Engineer: The target is a DNA-binding protein from Brevibacterium.

Target sequence: MSYFDLRFQLKQAVNDSEAMRFGEQGFFFDSSDSVPYVTVDVSGDNAADQALYEAHRKLQADGLDVERAVPNLVTASSMANRFGVSRQAAQRWSKAESFPLPIITDGTTLWYWPDVRSWVQSERGKTTFDECQYPTLDDYTLFNAALLGAGASAA

Starting minibinder: MKEEKRAFYEKKKAEVEKLMDIVEEILLELEKSGSSEEGKELKKAFAHLYRRLERQKKTIEYLLKRLEK

Backbone model:
Amino acid sequence: MSYFDLRFQLKQAVNDSEAMRFGEQGFFFDSSDSVPYVTVDVSGDNAADQALYEAHRKLQADGLDVERAVPNLVTASSMANRFGVSRQAAQRWSKAESFPLPIITDGTTLWYWPDVRSWVQSERGKTTFDECQYPTLDDYTLFNAALLGAGASAA
Amino acid sequence: MKEEKRAFYEKKKAEVEKLMDIVEEILLELEKSGSSEEGKELKKAFAHLYRRLERQKKTIEYLLKRLEK
Repeated sequence: MSYFDLRFQLKQAVNDSEAMRFGEQGFFFDSSDSVPYVTVDVSGDNAADQALYEAHRKLQADGLDVERAVPNLVTASSMANRFGVSRQAAQRWSKAESFPLPIITDGTTLWYWPDVRSWVQSERGKTTFDECQYPTLDDYTLFNAALLGAGASAA
Repeated sequence: MKEEKRAFYEKKKAEVEKLMDIVEEILLELEKSGSSEEGKELKKAFAHLYRRLERQKKTIEYLLKRLEK
């Protein structure tokens, strides 16, 4: 049994009553800088890339239009929060020679969460309650390319 | 109506937070009780429940922020 916790950017926010109701179905809504997101809870024996397609099908069946799938990215602050440590401790981790390379370093530094989770567990012996499996970054690229192809043929 | 919605969301958030505390205590006890096959599956299930509760809390916080507008 594998658990997946997969995040998507929506084309538009849902109303408040639907946001609460969808939570019972494993759809969890939030926003960042006014951009609406949904996180879909998926479980089964699927590979992580197939879980992206399954989560998308579920969203579509409920009329939720997806802009793109979003990799699980962290800042120094958010990784510190996930591990229950100070921001300074997480920053010290990020300076270690073997620490994963960031995805983005322009203005804000962002790392891919599964890489960070794995490194901290192996190199510092700290864990979180996140035992989910995650797609690779390439899986996200392929999924989002497929999503654009479907949208273009519908135009 | 806005004040009633805020009170409702705050109450739901507090309930979720209480459940998260209970699940966390269970997870910590499962970590102590060893590595039986049953224990490993229980740990995965409660870890998943904890993640769902975290997501629910985040949704409620988002709804509270929308009410402030």

Analyst: All structures and binding changes here come from a computational model assessing predicted interfaces, not from measurement.

Engineer: Does changing the binder with L27M, R51E, R55Q and L63W leave predicted binding unchanged?

Analyst: No, it falls sharply, and the model cannot place the binder reliably. Originally, L27 rests on the target's F129, L63 on its D16, A19 and M20, and both arginines form salt bridges with its aspartates. E51 may repel those acids, but no change can be singled out. The starting design remains the current lead.

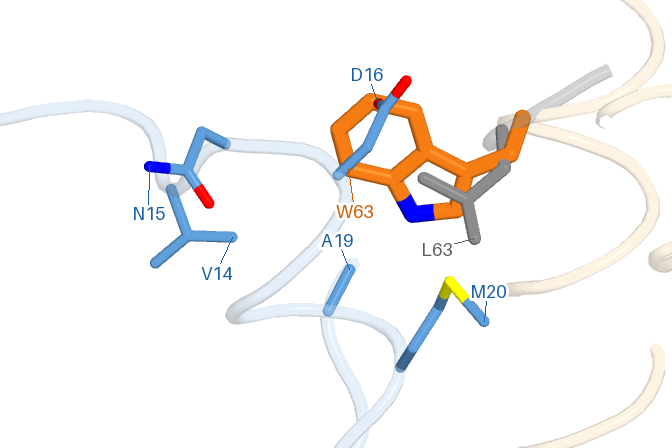
The binder's L63W near target D16, A19 and M20, with the old side chain gray, the new one orange and target residues blue. Each close-up shows one of several predicted models, with close polar atoms joined by dashes; a bond that most other predictions lack is treated as absent in the text.

Engineer: I'm deciding whether to order the R55D candidate. Should it bind better or worse than the current lead?

Analyst: Better, by prediction, so it becomes the lead. The local contacts don't explain why: this second-helix position keeps the target's F28 but loses T39 and swaps a salt bridge with D5 for a like-charge approach. Gains elsewhere may compensate. The binder's K12 and I60 replace its Y9 against target M20, and its T59 adds a backbone hydrogen bond with target F29.

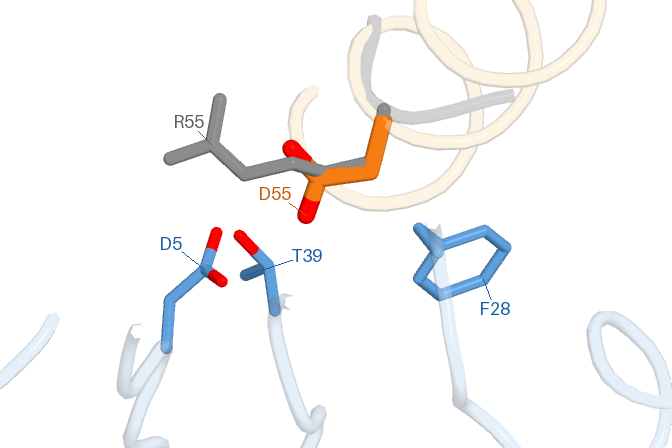
The binder's R55D beside target D5, F28 and T39.

Engineer: Good or bad for binding: A47W?

Analyst: Bad, in the model, so A47 stays. Alanine sits against the target's E131, whereas tryptophan reaches D130 and F129, hydrogen bonding to the latter's backbone. However, the binder's E24, L27 and Y50 all lose F129. The bulky ring seems to displace more useful packing than it supplies.

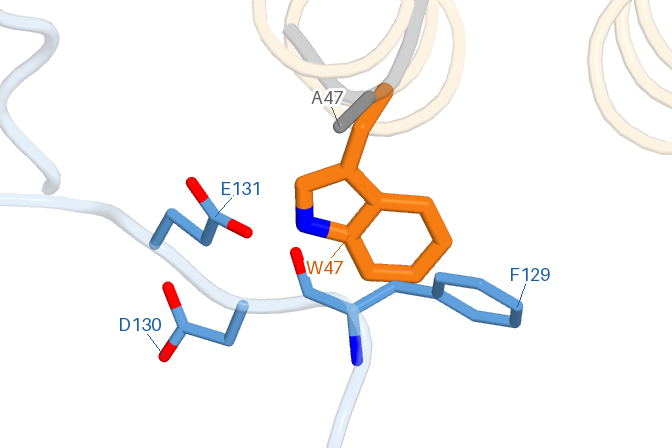
The binder's A47W beside target F129, D130 and E131.

Engineer: Consider Y62N. Does it raise, lower or preserve predicted binding?

Analyst: It lowers it greatly, and Y62 stays. Tyrosine lies across the target's F29, D30 and S31. Asparagine keeps D30 and hydrogen bonds to S31, but loses F29. The backbone bond between binder T59 and F29 also goes, as does binder R66's packing on target D16. The ring probably steadies this end of the helix.

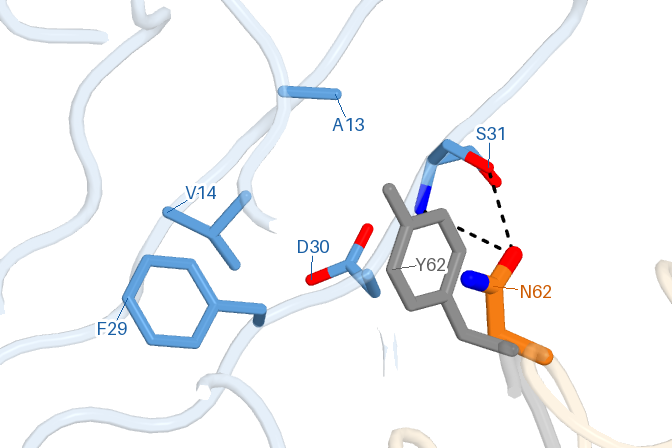
The binder's Y62N beside target F29, D30 and S31.

Engineer: Do K12F, R52N, Q56W and K58I together leave binding unchanged?

Analyst: No, predicted binding drops steeply, and the lead stands. F12 keeps the target's M20, W56 extends from F28 to M20 and G23, and I58 meets D30. But N52 trades a salt bridge with target D41 for a hydrogen bond, and loses F28 and the E24 backbone. Binder T59 also loses target A19 and its backbone-to-backbone bond with F29. The added bulk may unseat the helix, though the changes aren't separated.

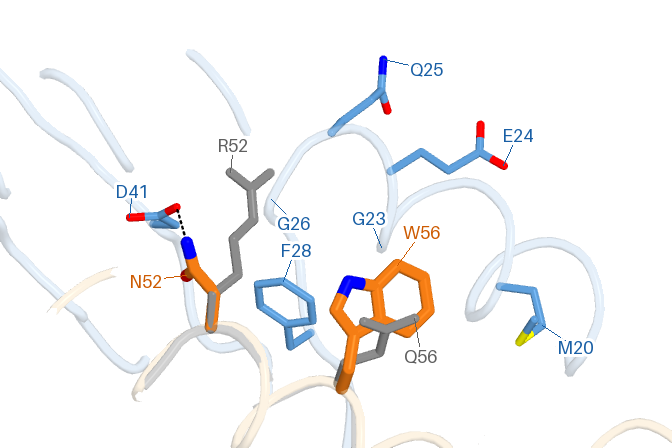
The binder's R52N and Q56W near target M20, G23, E24, F28 and D41.

Engineer: Would a candidate with K43R, A47M, K58R and T59V be a better or worse order than the current lead?

Analyst: Much worse in predicted binding, so it is dropped. R43 preserves the salt bridge to target E131, M47 adds F129, and R58 only grazes the target. V59 keeps target A19 and gains F28, but no longer packs against or hydrogen bonds to F29, which binder Y62 also loses. Removing threonine's hydroxyl is a plausible cause, though it is not tested alone.

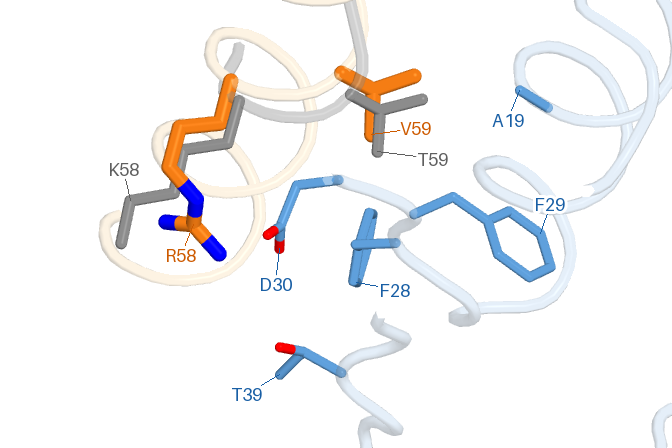
The binder's T59V and K58R near target A19, F28, F29, D30 and T39.

Engineer: Is H48F good or bad for binding?

Analyst: Good, the model says, and it joins the lead. Histidine touches the target's Y3 and hydrogen bonds to D41. Phenylalanine gives up that bond but nestles against Y3, D41, V42 and C132. A nonpolar ring appears to suit this partly hydrophobic patch, even though binder R52 loses its salt bridge to D41.

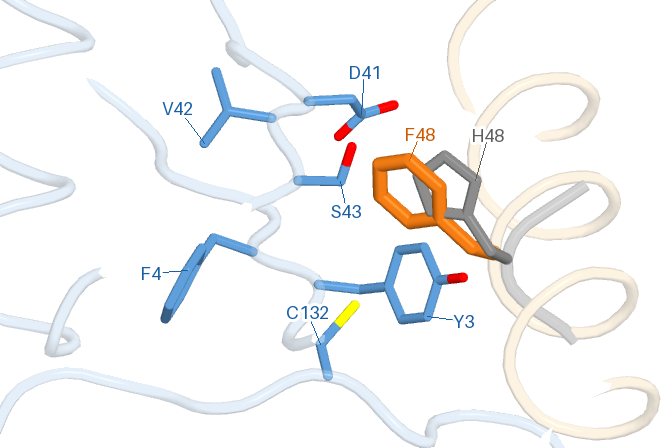
The binder's H48F among target Y3, D41, V42 and C132.

Engineer: Consider D55R, Q56F and K58Q. Do they raise, lower or preserve binding?

Analyst: They lower it in the prediction, and none is kept. R55 regains the target's T39 and the D5 salt bridge, F56 spreads from F28 onto M20, G23 and E24, and Q58 makes no lasting contact. Meanwhile binder T59 loses target A19 and binder Y62 loses F29, so the new contacts may come at the neighbors' expense.

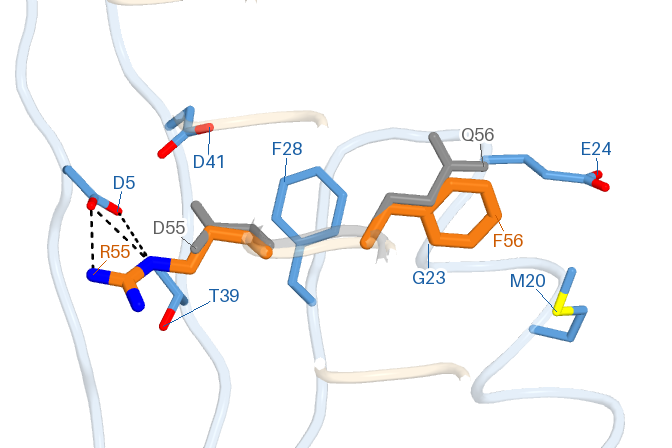
The binder's D55R and Q56F near target D5, M20, G23, E24, F28 and T39.

Engineer: Is binding unchanged by M1S, R51I and R52K?

Analyst: No, it is predicted to rise, and all three enter the lead. Binder position 1 has no stable contact either way. I51 lies against the target's D5 and D130 without arginine's salt bridges, while K52 stays on D41 but loses a hydrogen bond to the G23 backbone. These losses don't explain a gain, but they suggest the bridges at 51 are dispensable.

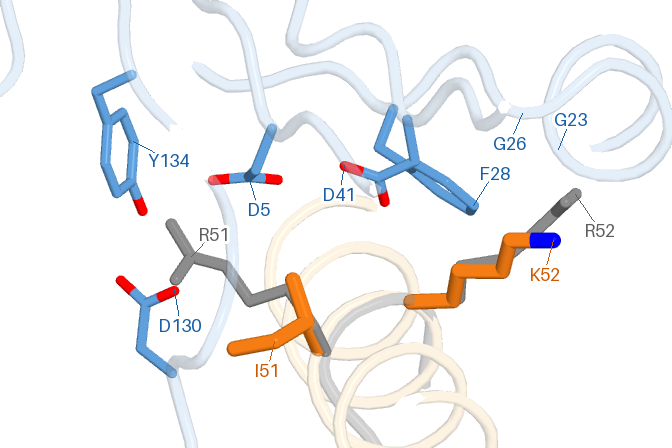
The binder's R51I and R52K near target D5, G23, D41 and D130.

Engineer: If I order K58Q, should I expect better or worse binding than the current lead's?

Analyst: Neither; it is predicted to be about the same, so the lead stays. Lysine only brushes the target's F29, while glutamine rests on D30 and hydrogen bonds to it. Such a bond may gain little over bonding to water.

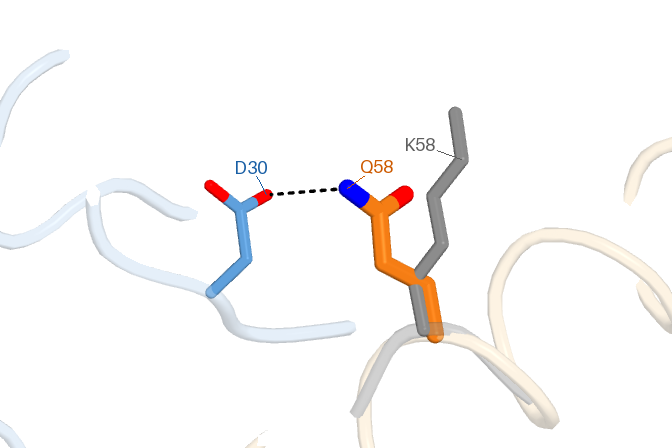
The binder's K58Q beside target D30.

Engineer: Good or bad for binding: D55R by itself?

Analyst: Very bad, as modelled, and D55 stays. Arginine replaces like-charge approaches to the target's D5 and D41 with a D5 salt bridge, keeps F28 and adds T39. Binder Y9 also replaces K12 against target M20. The local chemistry looks favorable and doesn't account for the drop.

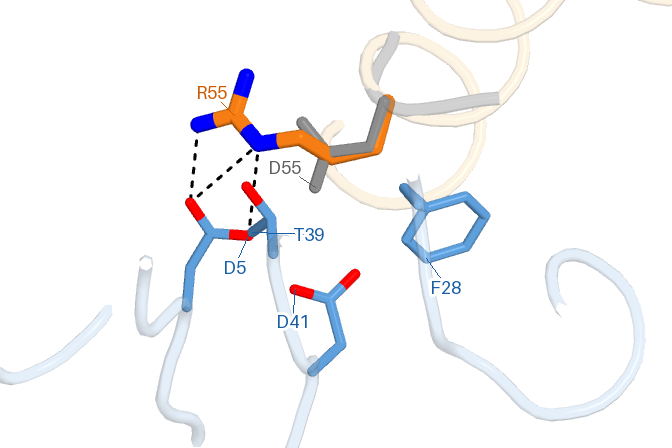
The binder's D55R beside target D5, F28, T39 and D41.

Engineer: Does A45K raise, lower or preserve binding?

Analyst: It roughly preserves predicted binding, and the lead is unchanged. Alanine and lysine both just skim the target's Y3, so this position probably contributes little.

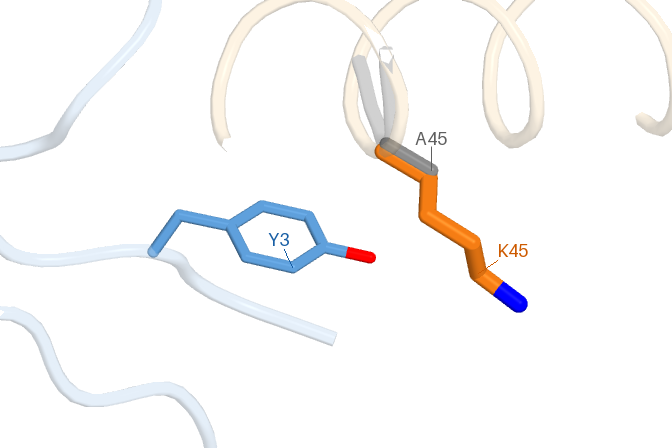
The binder's A45K near target Y3.

Engineer: Does combining A45K, D55R and Q56F leave binding unchanged?

Analyst: No, computed binding goes down, so the lead holds. K45 remains peripheral, R55 bridges to target D5, and F56 again covers M20, G23, E24 and F28. Binder T59 and Y62 lose target A19 and F29 respectively, as in the earlier F56 candidate. D55R alone doesn't show those losses, which suggests the ring disturbs that packing, though the overall drop here is smaller.

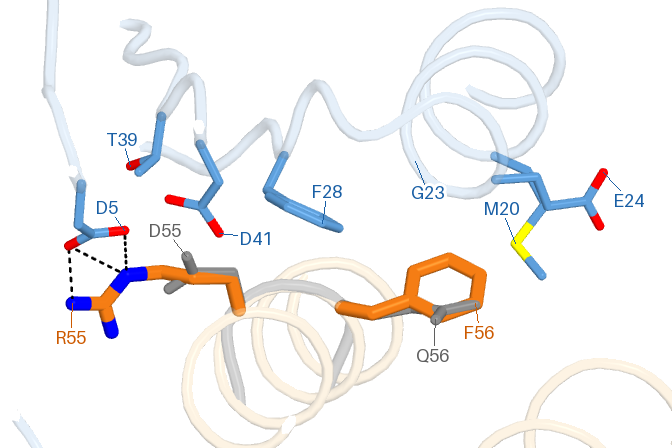
The binder's D55R and Q56F beside target D5, M20, G23, E24 and F28.

Engineer: I'm weighing an order with K12Y, K44L, A47V and F48Y. Better or worse than the current lead?

Analyst: Far worse, by prediction, and it is set aside. Y12 keeps the target's M20, L44 moves from Y3 to E131, and V47 also presses on E131. Y48 hydrogen bonds to the target's V42 backbone and reaches S43, but stops packing on V42 and C132. Binder I51 loses target D130, and I60 loses M20. The hydroxyl may shift the ring off its patch, but any of the changes could contribute.

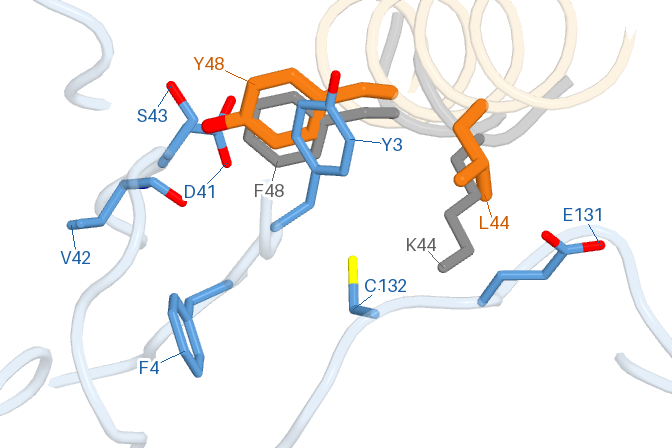
The binder's F48Y and K44L near target Y3, V42, S43, E131 and C132.

Engineer: Good or bad for binding: D55F, Q56M and T59I?

Analyst: Very bad in the prediction, with no dependable bound structure, so the lead stays. In the lead, D55 and Q56 lie on the target's F28, while T59 touches A19 and hydrogen bonds to the F29 backbone. Isoleucine cannot supply that hydroxyl, and larger side chains may crowd the strand, but the cause is uncertain.

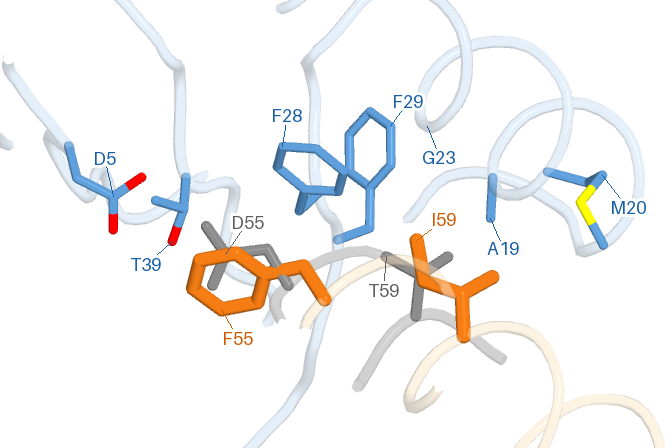
The binder's D55F and T59I near target D5, A19, F28 and F29.

Engineer: Consider K11E, K43Y, D55R and K58Q. Do they raise, lower or preserve binding?

Analyst: They raise predicted binding, and all are kept. Position 11, in the first helix, makes no persistent contact before or after. Y43 packs against target E131 in place of a salt bridge, and binder A47 regains E131. R55 bridges to target D5, and Q58 hydrogen bonds to D30. On the same lead, D55R alone is strongly unfavorable and K58Q about neutral, so the gain seems to depend on context, with K11E and K43Y untested separately.

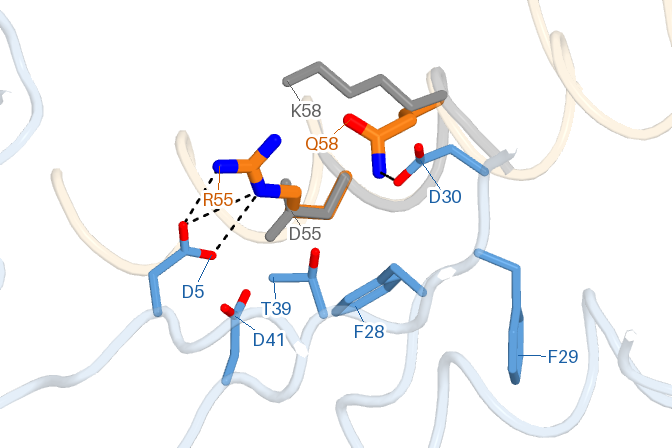
The binder's D55R and K58Q near target D5, F28, D30 and T39.

Engineer: Which design is best overall?

Analyst: That last candidate, which has a confidently modelled interface and is predicted to bind far better than the start. It carries M1S, K11E, K43Y, H48F, R51I, R52K and K58Q, with R55 restored.

Final sequence: SKEEKRAFYEEKKAEVEKLMDIVEEILLELEKSGSSEEGKELYKAFAFLYIKLERQKQTIEYLLKRLEK

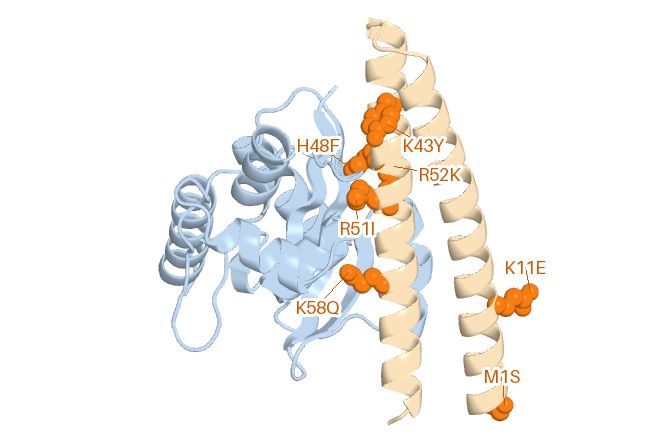
The final complex, with the target pale blue, the binder pale orange and side chains that differ from the start as orange spheres.

Engineer: What does this target want from a binder?

Analyst: The predictions favor a second helix laid along the target's strands. Its best-supported features are a nonpolar ring, F48, against target Y3, V42 and C132, and Y62 across target F29 to S31. A small residue at binder 47 leaves room for E24, L27 and Y50 to pack on target F129. The binder's first helix, I60 and L63 cover target M20, while R66 pairs with target D16. Grouped changes more tentatively favor threonine at 59, for the F29 backbone, and glutamine at 56.

Salt bridges to this acidic surface are no guarantee of better predicted binding. Isoleucine serves at binder 51, and whether arginine or aspartate suits 55 depends on the other changes. Positions 45 and 58 tolerate the single changes tried. The predictions argue against tryptophan at 47 and asparagine at 62 and, less firmly, against aromatic bulk at 56 or losing the hydroxyl at 59.